# Fitting an antibody to a bacterial ribosomal subunit interface protein

How does an antibody hold a surface where acidic side chains lie among aromatic rings and small alanines? Nonpolar groups gain from being covered, but a carboxylate pays for losing its water unless it finds a polar partner. Our target, a bacterial ribosomal subunit interface protein, poses this problem.

The target sequence: MRTNIKATGVELTAALKAYVDDKMSMLDKFVGGYEDVYADVEIGKRTKHHKTGDWFFAEANLYLSGRAARQVNEEADLYAAIDKMKDGLAALVRNREKRKNTLFRRGARRIKNFFRPGD

The starting antibody Fv: VH: QVQLVQSGAEVKKPGASVKVSCRASGYTITNTLISWVRQAPGQGLEWMGWILGGRDFPDYSQKLQGRVTMTTDTSTNTVYMELRTLQSDDTAVYYCAREPFPTTEDYEGGAFDVWGQGTTVTVSS VL: DVVMTQSPLSLPVTLGQPASISCRSSQSLLLNGENYYLNWFQQGPGQSPRRLIYKASNRASGVPDRFSGSGSGTDFTLKISRVEAEDVGVYYCMQDVTTPYTFGGGTKVEIK

In silico complex, binder last:
Amino acid sequence: MRTNIKATGVELTAALKAYVDDKMSMLDKFVGGYEDVYADVEIGKRTKHHKTGDWFFAEANLYLSGRAARQVNEEADLYAAIDKMKDGLAALVRNREKRKNTLFRRGARRIKNFFRPGD
Amino acid sequence: QVQLVQSGAEVKKPGASVKVSCRASGYTITNTLISWVRQAPGQGLEWMGWILGGRDFPDYSQKLQGRVTMTTDTSTNTVYMELRTLQSDDTAVYYCAREPFPTTEDYEGGAFDVWGQGTTVTVSS
Amino acid sequence: DVVMTQSPLSLPVTLGQPASISCRSSQSLLLNGENYYLNWFQQGPGQSPRRLIYKASNRASGVPDRFSGSGSGTDFTLKISRVEAEDVGVYYCMQDVTTPYTFGGGTKVEIK
Repeated sequence: MRTNIKATGVELTAALKAYVDDKMSMLDKFVGGYEDVYADVEIGKRTKHHKTGDWFFAEANLYLSGRAARQVNEEADLYAAIDKMKDGLAALVRNREKRKNTLFRRGARRIKNFFRPGD
Repeated sequence: QVQLVQSGAEVKKPGASVKVSCRASGYTITNTLISWVRQAPGQGLEWMGWILGGRDFPDYSQKLQGRVTMTTDTSTNTVYMELRTLQSDDTAVYYCAREPFPTTEDYEGGAFDVWGQGTTVTVSS
Repeated sequence: DVVMTQSPLSLPVTLGQPASISCRSSQSLLLNGENYYLNWFQQGPGQSPRRLIYKASNRASGVPDRFSGSGSGTDFTLKISRVEAEDVGVYYCMQDVTTPYTFGGGTKVEIK
């Protein structure tokens, strides 16, 4: 999928860009039923009050037919943060498909009121 | 002090394989990139590919795709490059070189801040 | 692939005099609107390459201040302000903006 990458507090090297693109490409098999699929990914370093030194984050907004799935992960290791961000996005997409399928199986849509199941 | 120490010279026949080791000291290869670069006699430098220590993230030059495999062993802090189906034009000095980890205190940026000493591989019939 | 072109291919120099090596890329080496990903290496006879310059203009640790890098876009220069005997060898530029990483053809620096 098309992935826009921003880095904060770390240098966005060709290698980090390639790593993010590779992890996001693993989601392609889960998003084939959507239009206008793309992601905005921010990776970086947080220097706020952490007891054990530097912490790294990976944040993504995955856009699926104009709707967003958002995931944020913080880890002591930047590559681990990216891995967990990808895994979290995969779970969010899979759960959205389950809720969508469950809603259709229940069958009822009222003219005045359409309620989504709670998350 | 960061060092990369490579295995010794090898002489091979066409069709054989070679596996070159690159042992890191002074840092841990986990989540760092090691590239392999070769230099044929009297020629320039050619990037072969990289691998990320402790992760399944290799990237190989298209010229060598299918003949090269790079692996890591984090327990020995070592990277390996195996080149299969050797031909005479694979005769070269093979270097490992690291890409600095951008999140360490001593990070300067750029690629290949440290190189191994090189391993001469000679392929002759 | 990004093509890297160096000139001159051979550079005879006089000790104590300046030297200049040019590197041109087939496309911009700017990544993310921030840095130019061009490196300079020196390889002495029978030795491994040694990094001199990274990100076009940053001198690597332990490299004498007589070495400097400059340039932007597709045109880059390595300068040696006063050549010393230890500066002999082959100099390579390399881009690390995208894989495959690619090197220039080299510039052989020799003392006259």

HC and LC mark the antibody's heavy and light chains, each numbered sequentially. All structures and binding effects here come from computation, with nothing measured at the bench. Each round alters the best design so far, which we call the parent sequence.

## 1. HC L52->T and LC Y37->W

What happens when HC L52->T in CDR-H2 is paired with LC Y37->W in CDR-L1? Predicted affinity falls, and both changes are dropped.

HC L52 rests against target Y19 and Y79, whereas threonine finds no lasting contact. At LC 37, tryptophan lies against target E11 and T13 but lacks tyrosine's hydrogen bond to E11. Either change could be responsible.

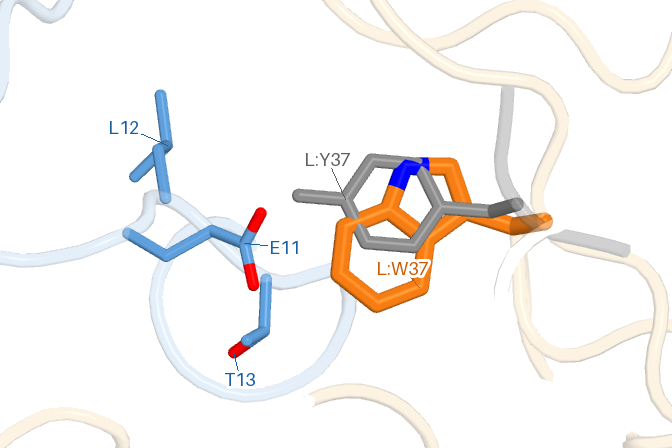
LC Y37->W beside target E11, L12 and T13, with the old side chain gray, the new one orange and target residues blue. The close-ups each come from a single predicted structure, whose polar contacts are dashed; the text follows the consensus of the predictions, so the two can differ.

## 2. LC L29->V

Does LC L29->V in CDR-L1 make a difference? It scores about level with the parent sequence, which stays.

Neither side chain engages the target steadily. LC Y37 picks up a hydrogen bond to the backbone of target L12, without evident benefit.

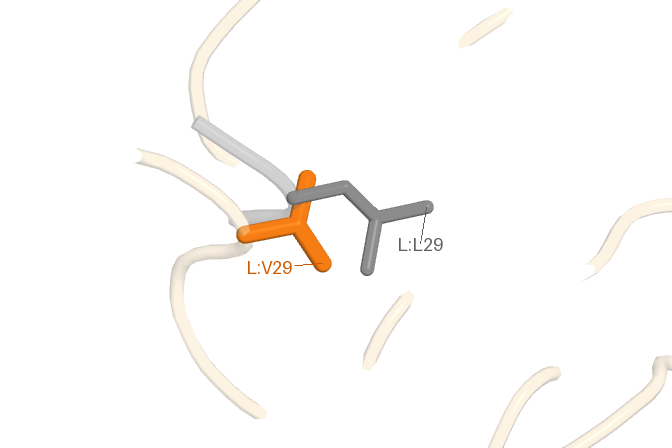
LC L29->V, with no target residue near enough to draw.

## 3. LC Y37->F

What does removing a hydroxyl through LC Y37->F do? It is expected to help, and enters the parent sequence.

The ring loses its hydrogen bond to target E11 but stays against that residue and also meets T13. Meanwhile, LC N35 forms a hydrogen bond to target E11, which may make the hydroxyl dispensable.

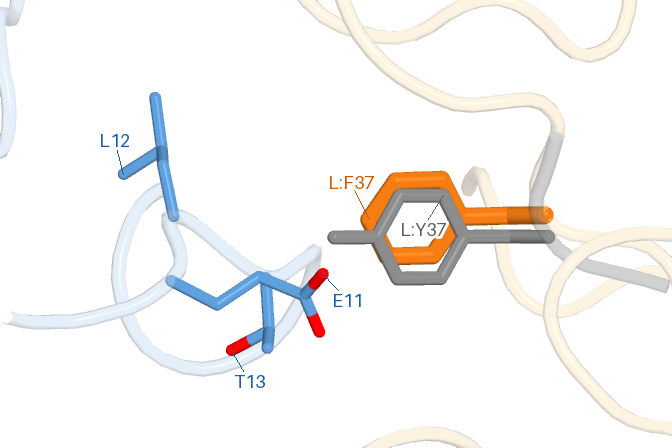
LC Y37->F near target E11, L12 and T13.

## 4. LC N32->D and LC F37->R

How does CDR-L1 take two new charges, LC N32->D and LC F37->R? Predicted affinity rises, and both are carried forward.

Arginine trades the ring's packing for a salt bridge with target E11, while LC 32 remains against target L12. LC N35 shifts its hydrogen bond from target E11 to the L12 backbone. Pairing the glutamate with a positive charge is a plausible source of the gain, but neither change is tested alone.

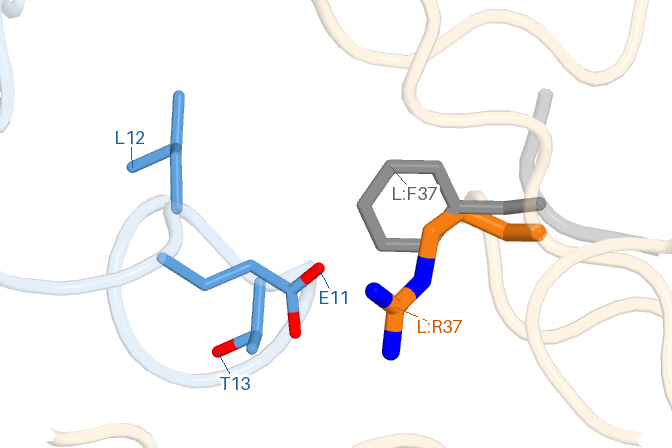
LC F37->R alongside target E11, L12 and T13.

## 5. HC F101->I

What follows from HC F101->I in CDR-H3? Predicted binding hardly moves, so phenylalanine stays.

Its ring covers target F56, L78 and Y79, none of which isoleucine holds. New hydrogen bonds, from the backbones of HC P102 and G110 to target K45 and E11 respectively, may offset that loss.

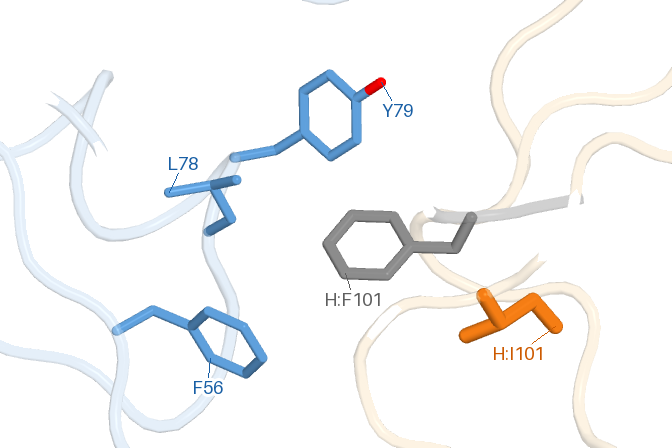
HC F101->I with target F56, L78 and Y79.

## 6. HC T103->I

Suppose CDR-H3 becomes more hydrophobic through HC T103->I: what then? The change is computed to be roughly neutral and is not kept.

Threonine has no stable target contact in this parent sequence, while isoleucine reaches target F56. However, HC N31 and T104 lose their packing against target D77 and K45 respectively, perhaps cancelling the gain.

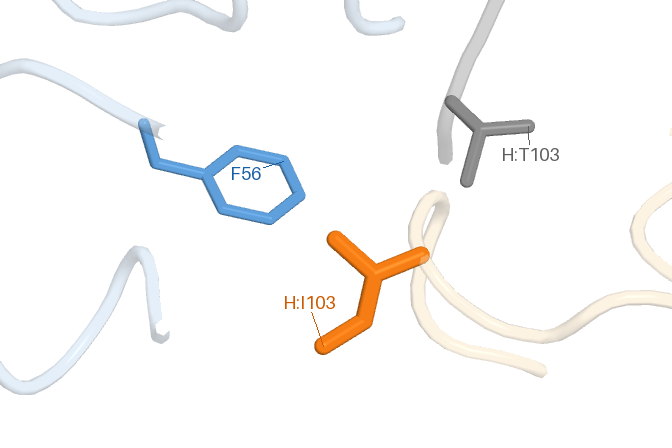
HC T103->I near target F56, with the old binder overlaid on the new pose.

## 7. HC N31->L

How does HC N31->L in CDR-H1 fare? It scores much like the parent sequence, and asparagine remains.

Leucine still lies against target D77 but cannot replace the amide's hydrogen bond to it. That bond may be worth little, or a new one from the HC G110 backbone to target E11 may compensate.

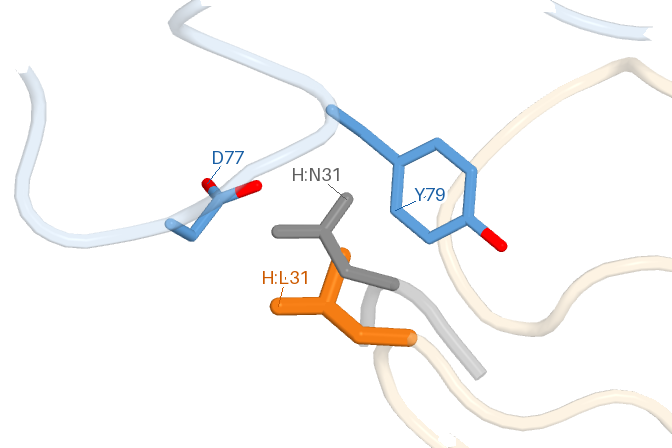
HC N31->L beside target D77 and Y79.

## 8. HC L33->V

What would you expect from HC L33->V, also in CDR-H1? It is predicted to boost binding, and the parent sequence takes it up.

Leucine presses against target A15, which valine only grazes, and no new contact appears. The contacts therefore do not explain the gain, though a shorter side chain might fit more comfortably against this helix.

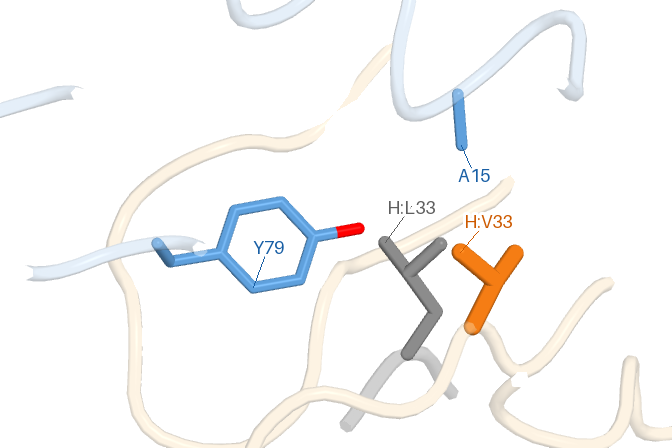
HC L33->V near target A15 and Y79.

## 9. HC Y107->W

Does ring size matter when HC Y107->W alters CDR-H3? Predicted affinity is essentially unchanged, and tyrosine is retained.

Both residues lie against target E11 and hydrogen-bond to it, so tryptophan appears to do the same job. Added backbone hydrogen bonds from the loop to target G9 and E11 bring no clear advantage.

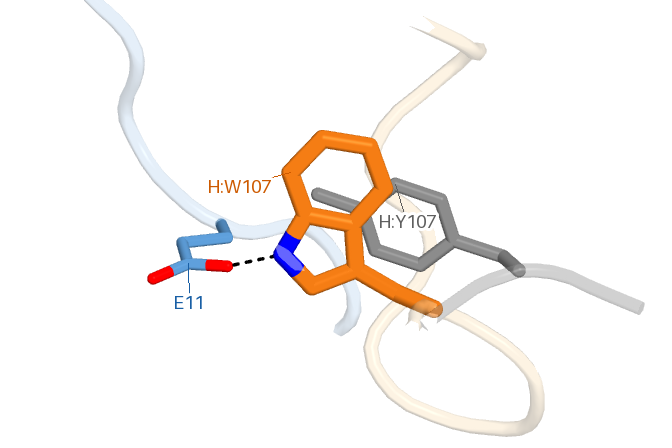
HC Y107->W next to target E11.

## 10. LC V97->S

What about the polar substitution LC V97->S in CDR-L3? It is expected neither to help nor to hurt, and is set aside.

Valine and serine both merely brush target A14, which suggests that the target asks little of this position.

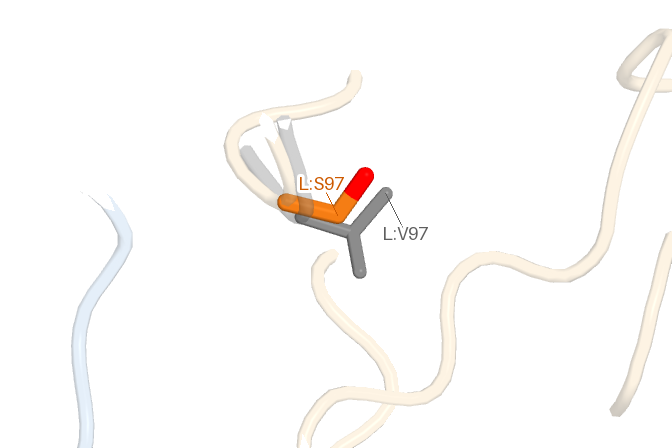
LC V97->S, with no target residue within drawing range.

## 11. HC R55->H

Where does HC R55->H in CDR-H2 leave us? Predicted affinity falls steeply, so arginine stays.

Arginine forms salt bridges with target D77 and D83, hydrogen-bonds to Y19, and lies against Y19 and Y79. Histidine only skims target Y19, Y79 and D83. Being shorter and mostly uncharged, it probably cannot serve the acids and the rings together.

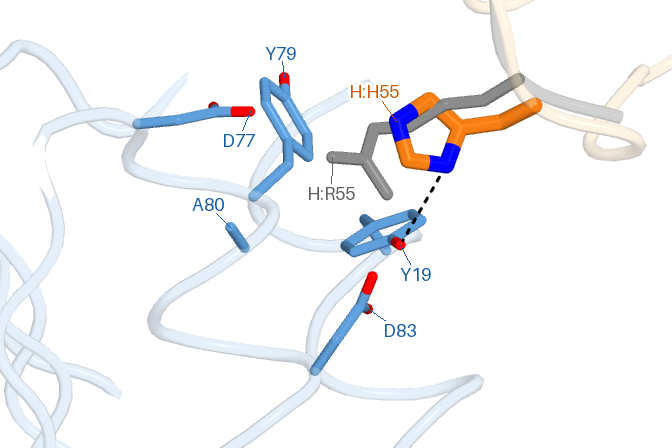
HC R55->H among target Y19, D77, Y79, A80 and D83.

## 12. LC Y101->R

How does the design respond to LC Y101->R in CDR-L3? It scores far below the parent sequence, and the change is discarded.

Tyrosine sits against target A14, which arginine scarcely reaches, and LC L31 and N35 lose their contacts with target L12. An alanine methyl offers nothing to a charge, so a ring is likely the better neighbor.

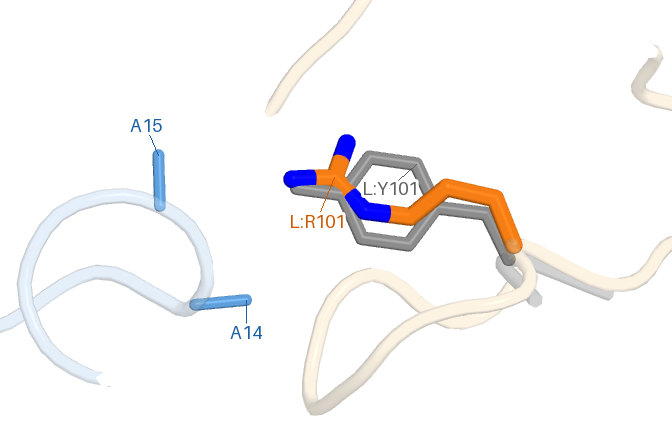
LC Y101->R near target A14 and A15.

## 13. HC F101->W and LC R37->D

What comes of combining HC F101->W with LC R37->D? The pair is computed to be unfavorable, and neither is kept.

Tryptophan loses phenylalanine's hold on target F56, L78 and Y79, while aspartate replaces the salt bridge to target E11 with a nearby like charge. Isoleucine shed the same packing at little cost in round 5, so repulsion is the likelier culprit, although tryptophan's bulk cannot be excluded.

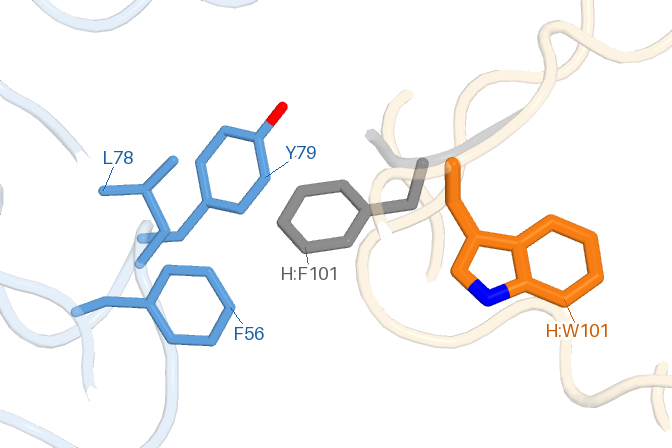
HC F101->W beside target F56, L78 and Y79.

## 14. HC V33->A

Which way does HC V33->A in CDR-H1 move the prediction? It is expected to hurt, and valine remains.

Valine's light touch on target A15 disappears with alanine. Since valine also scores above leucine, this position seems to prefer an intermediate size.

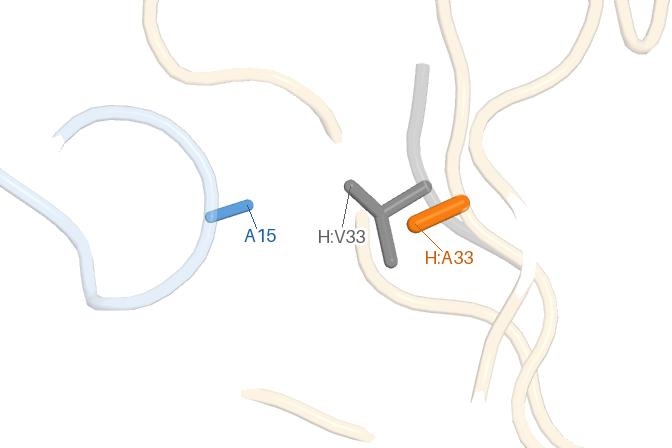
HC V33->A with target A15.

## 15. HC L52->G

What is the effect of HC L52->G in CDR-H2? It is predicted to diminish binding greatly, and the parent sequence stands.

Leucine's packing against target Y19 and Y79 vanishes. HC N31 also lets go of target D77 and Y79, and HC F57 of target D22. Leucine may thus both cover the tyrosines and steady its neighbors, a reading consistent with round 1.

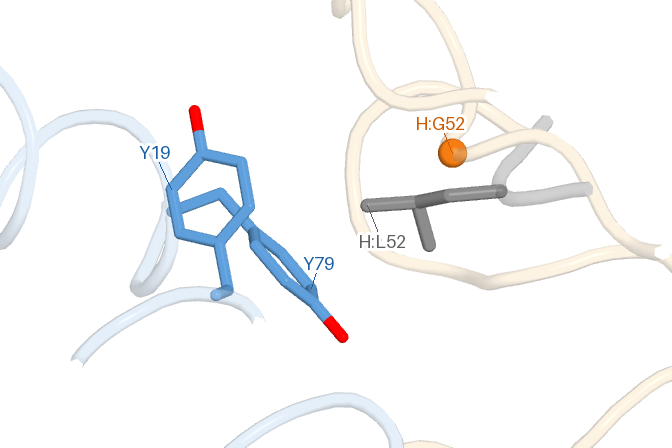
HC L52->G near target Y19 and Y79.

## What this target asks of a binder

The best design carries HC L33->V, LC N32->D and LC Y37->R (by way of phenylalanine). It scores far above the start, and its interface is predicted with confidence.

Its sequence: VH: QVQLVQSGAEVKKPGASVKVSCRASGYTITNTVISWVRQAPGQGLEWMGWILGGRDFPDYSQKLQGRVTMTTDTSTNTVYMELRTLQSDDTAVYYCAREPFPTTEDYEGGAFDVWGQGTTVTVSS VL: DVVMTQSPLSLPVTLGQPASISCRSSQSLLLDGENYRLNWFQQGPGQSPRRLIYKASNRASGVPDRFSGSGSGTDFTLKISRVEAEDVGVYYCMQDVTTPYTFGGGTKVEIK

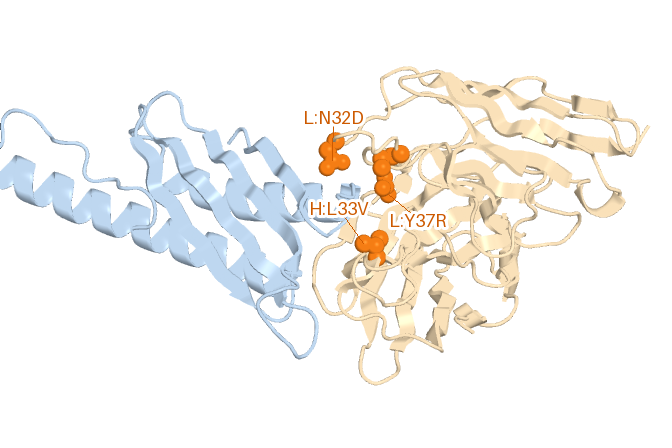
The whole final complex, with the target pale blue, the binder pale orange and side chains that differ from the start as orange spheres.

The predictions favor a long, positive side chain at HC 55 for target D77 and D83, a hydrophobic one such as leucine at HC 52 for target Y19 and Y79, and tyrosine's ring at LC 101 for target A14. Near target A15, they prefer a mid-sized valine at HC 33. They also favor arginine at LC 37 facing target E11, though only tested together with LC D32.

They argue against histidine at HC 55, stripping HC 52 or HC 33 down to the smallest residues, arginine at LC 101, and probably an acid at LC 37. Extra contacts from CDR-H3 bring no clear predicted gain. What the modelled interface seems to reward is positive charge at the target's acids and well-sized nonpolar cover over its rings and alanines.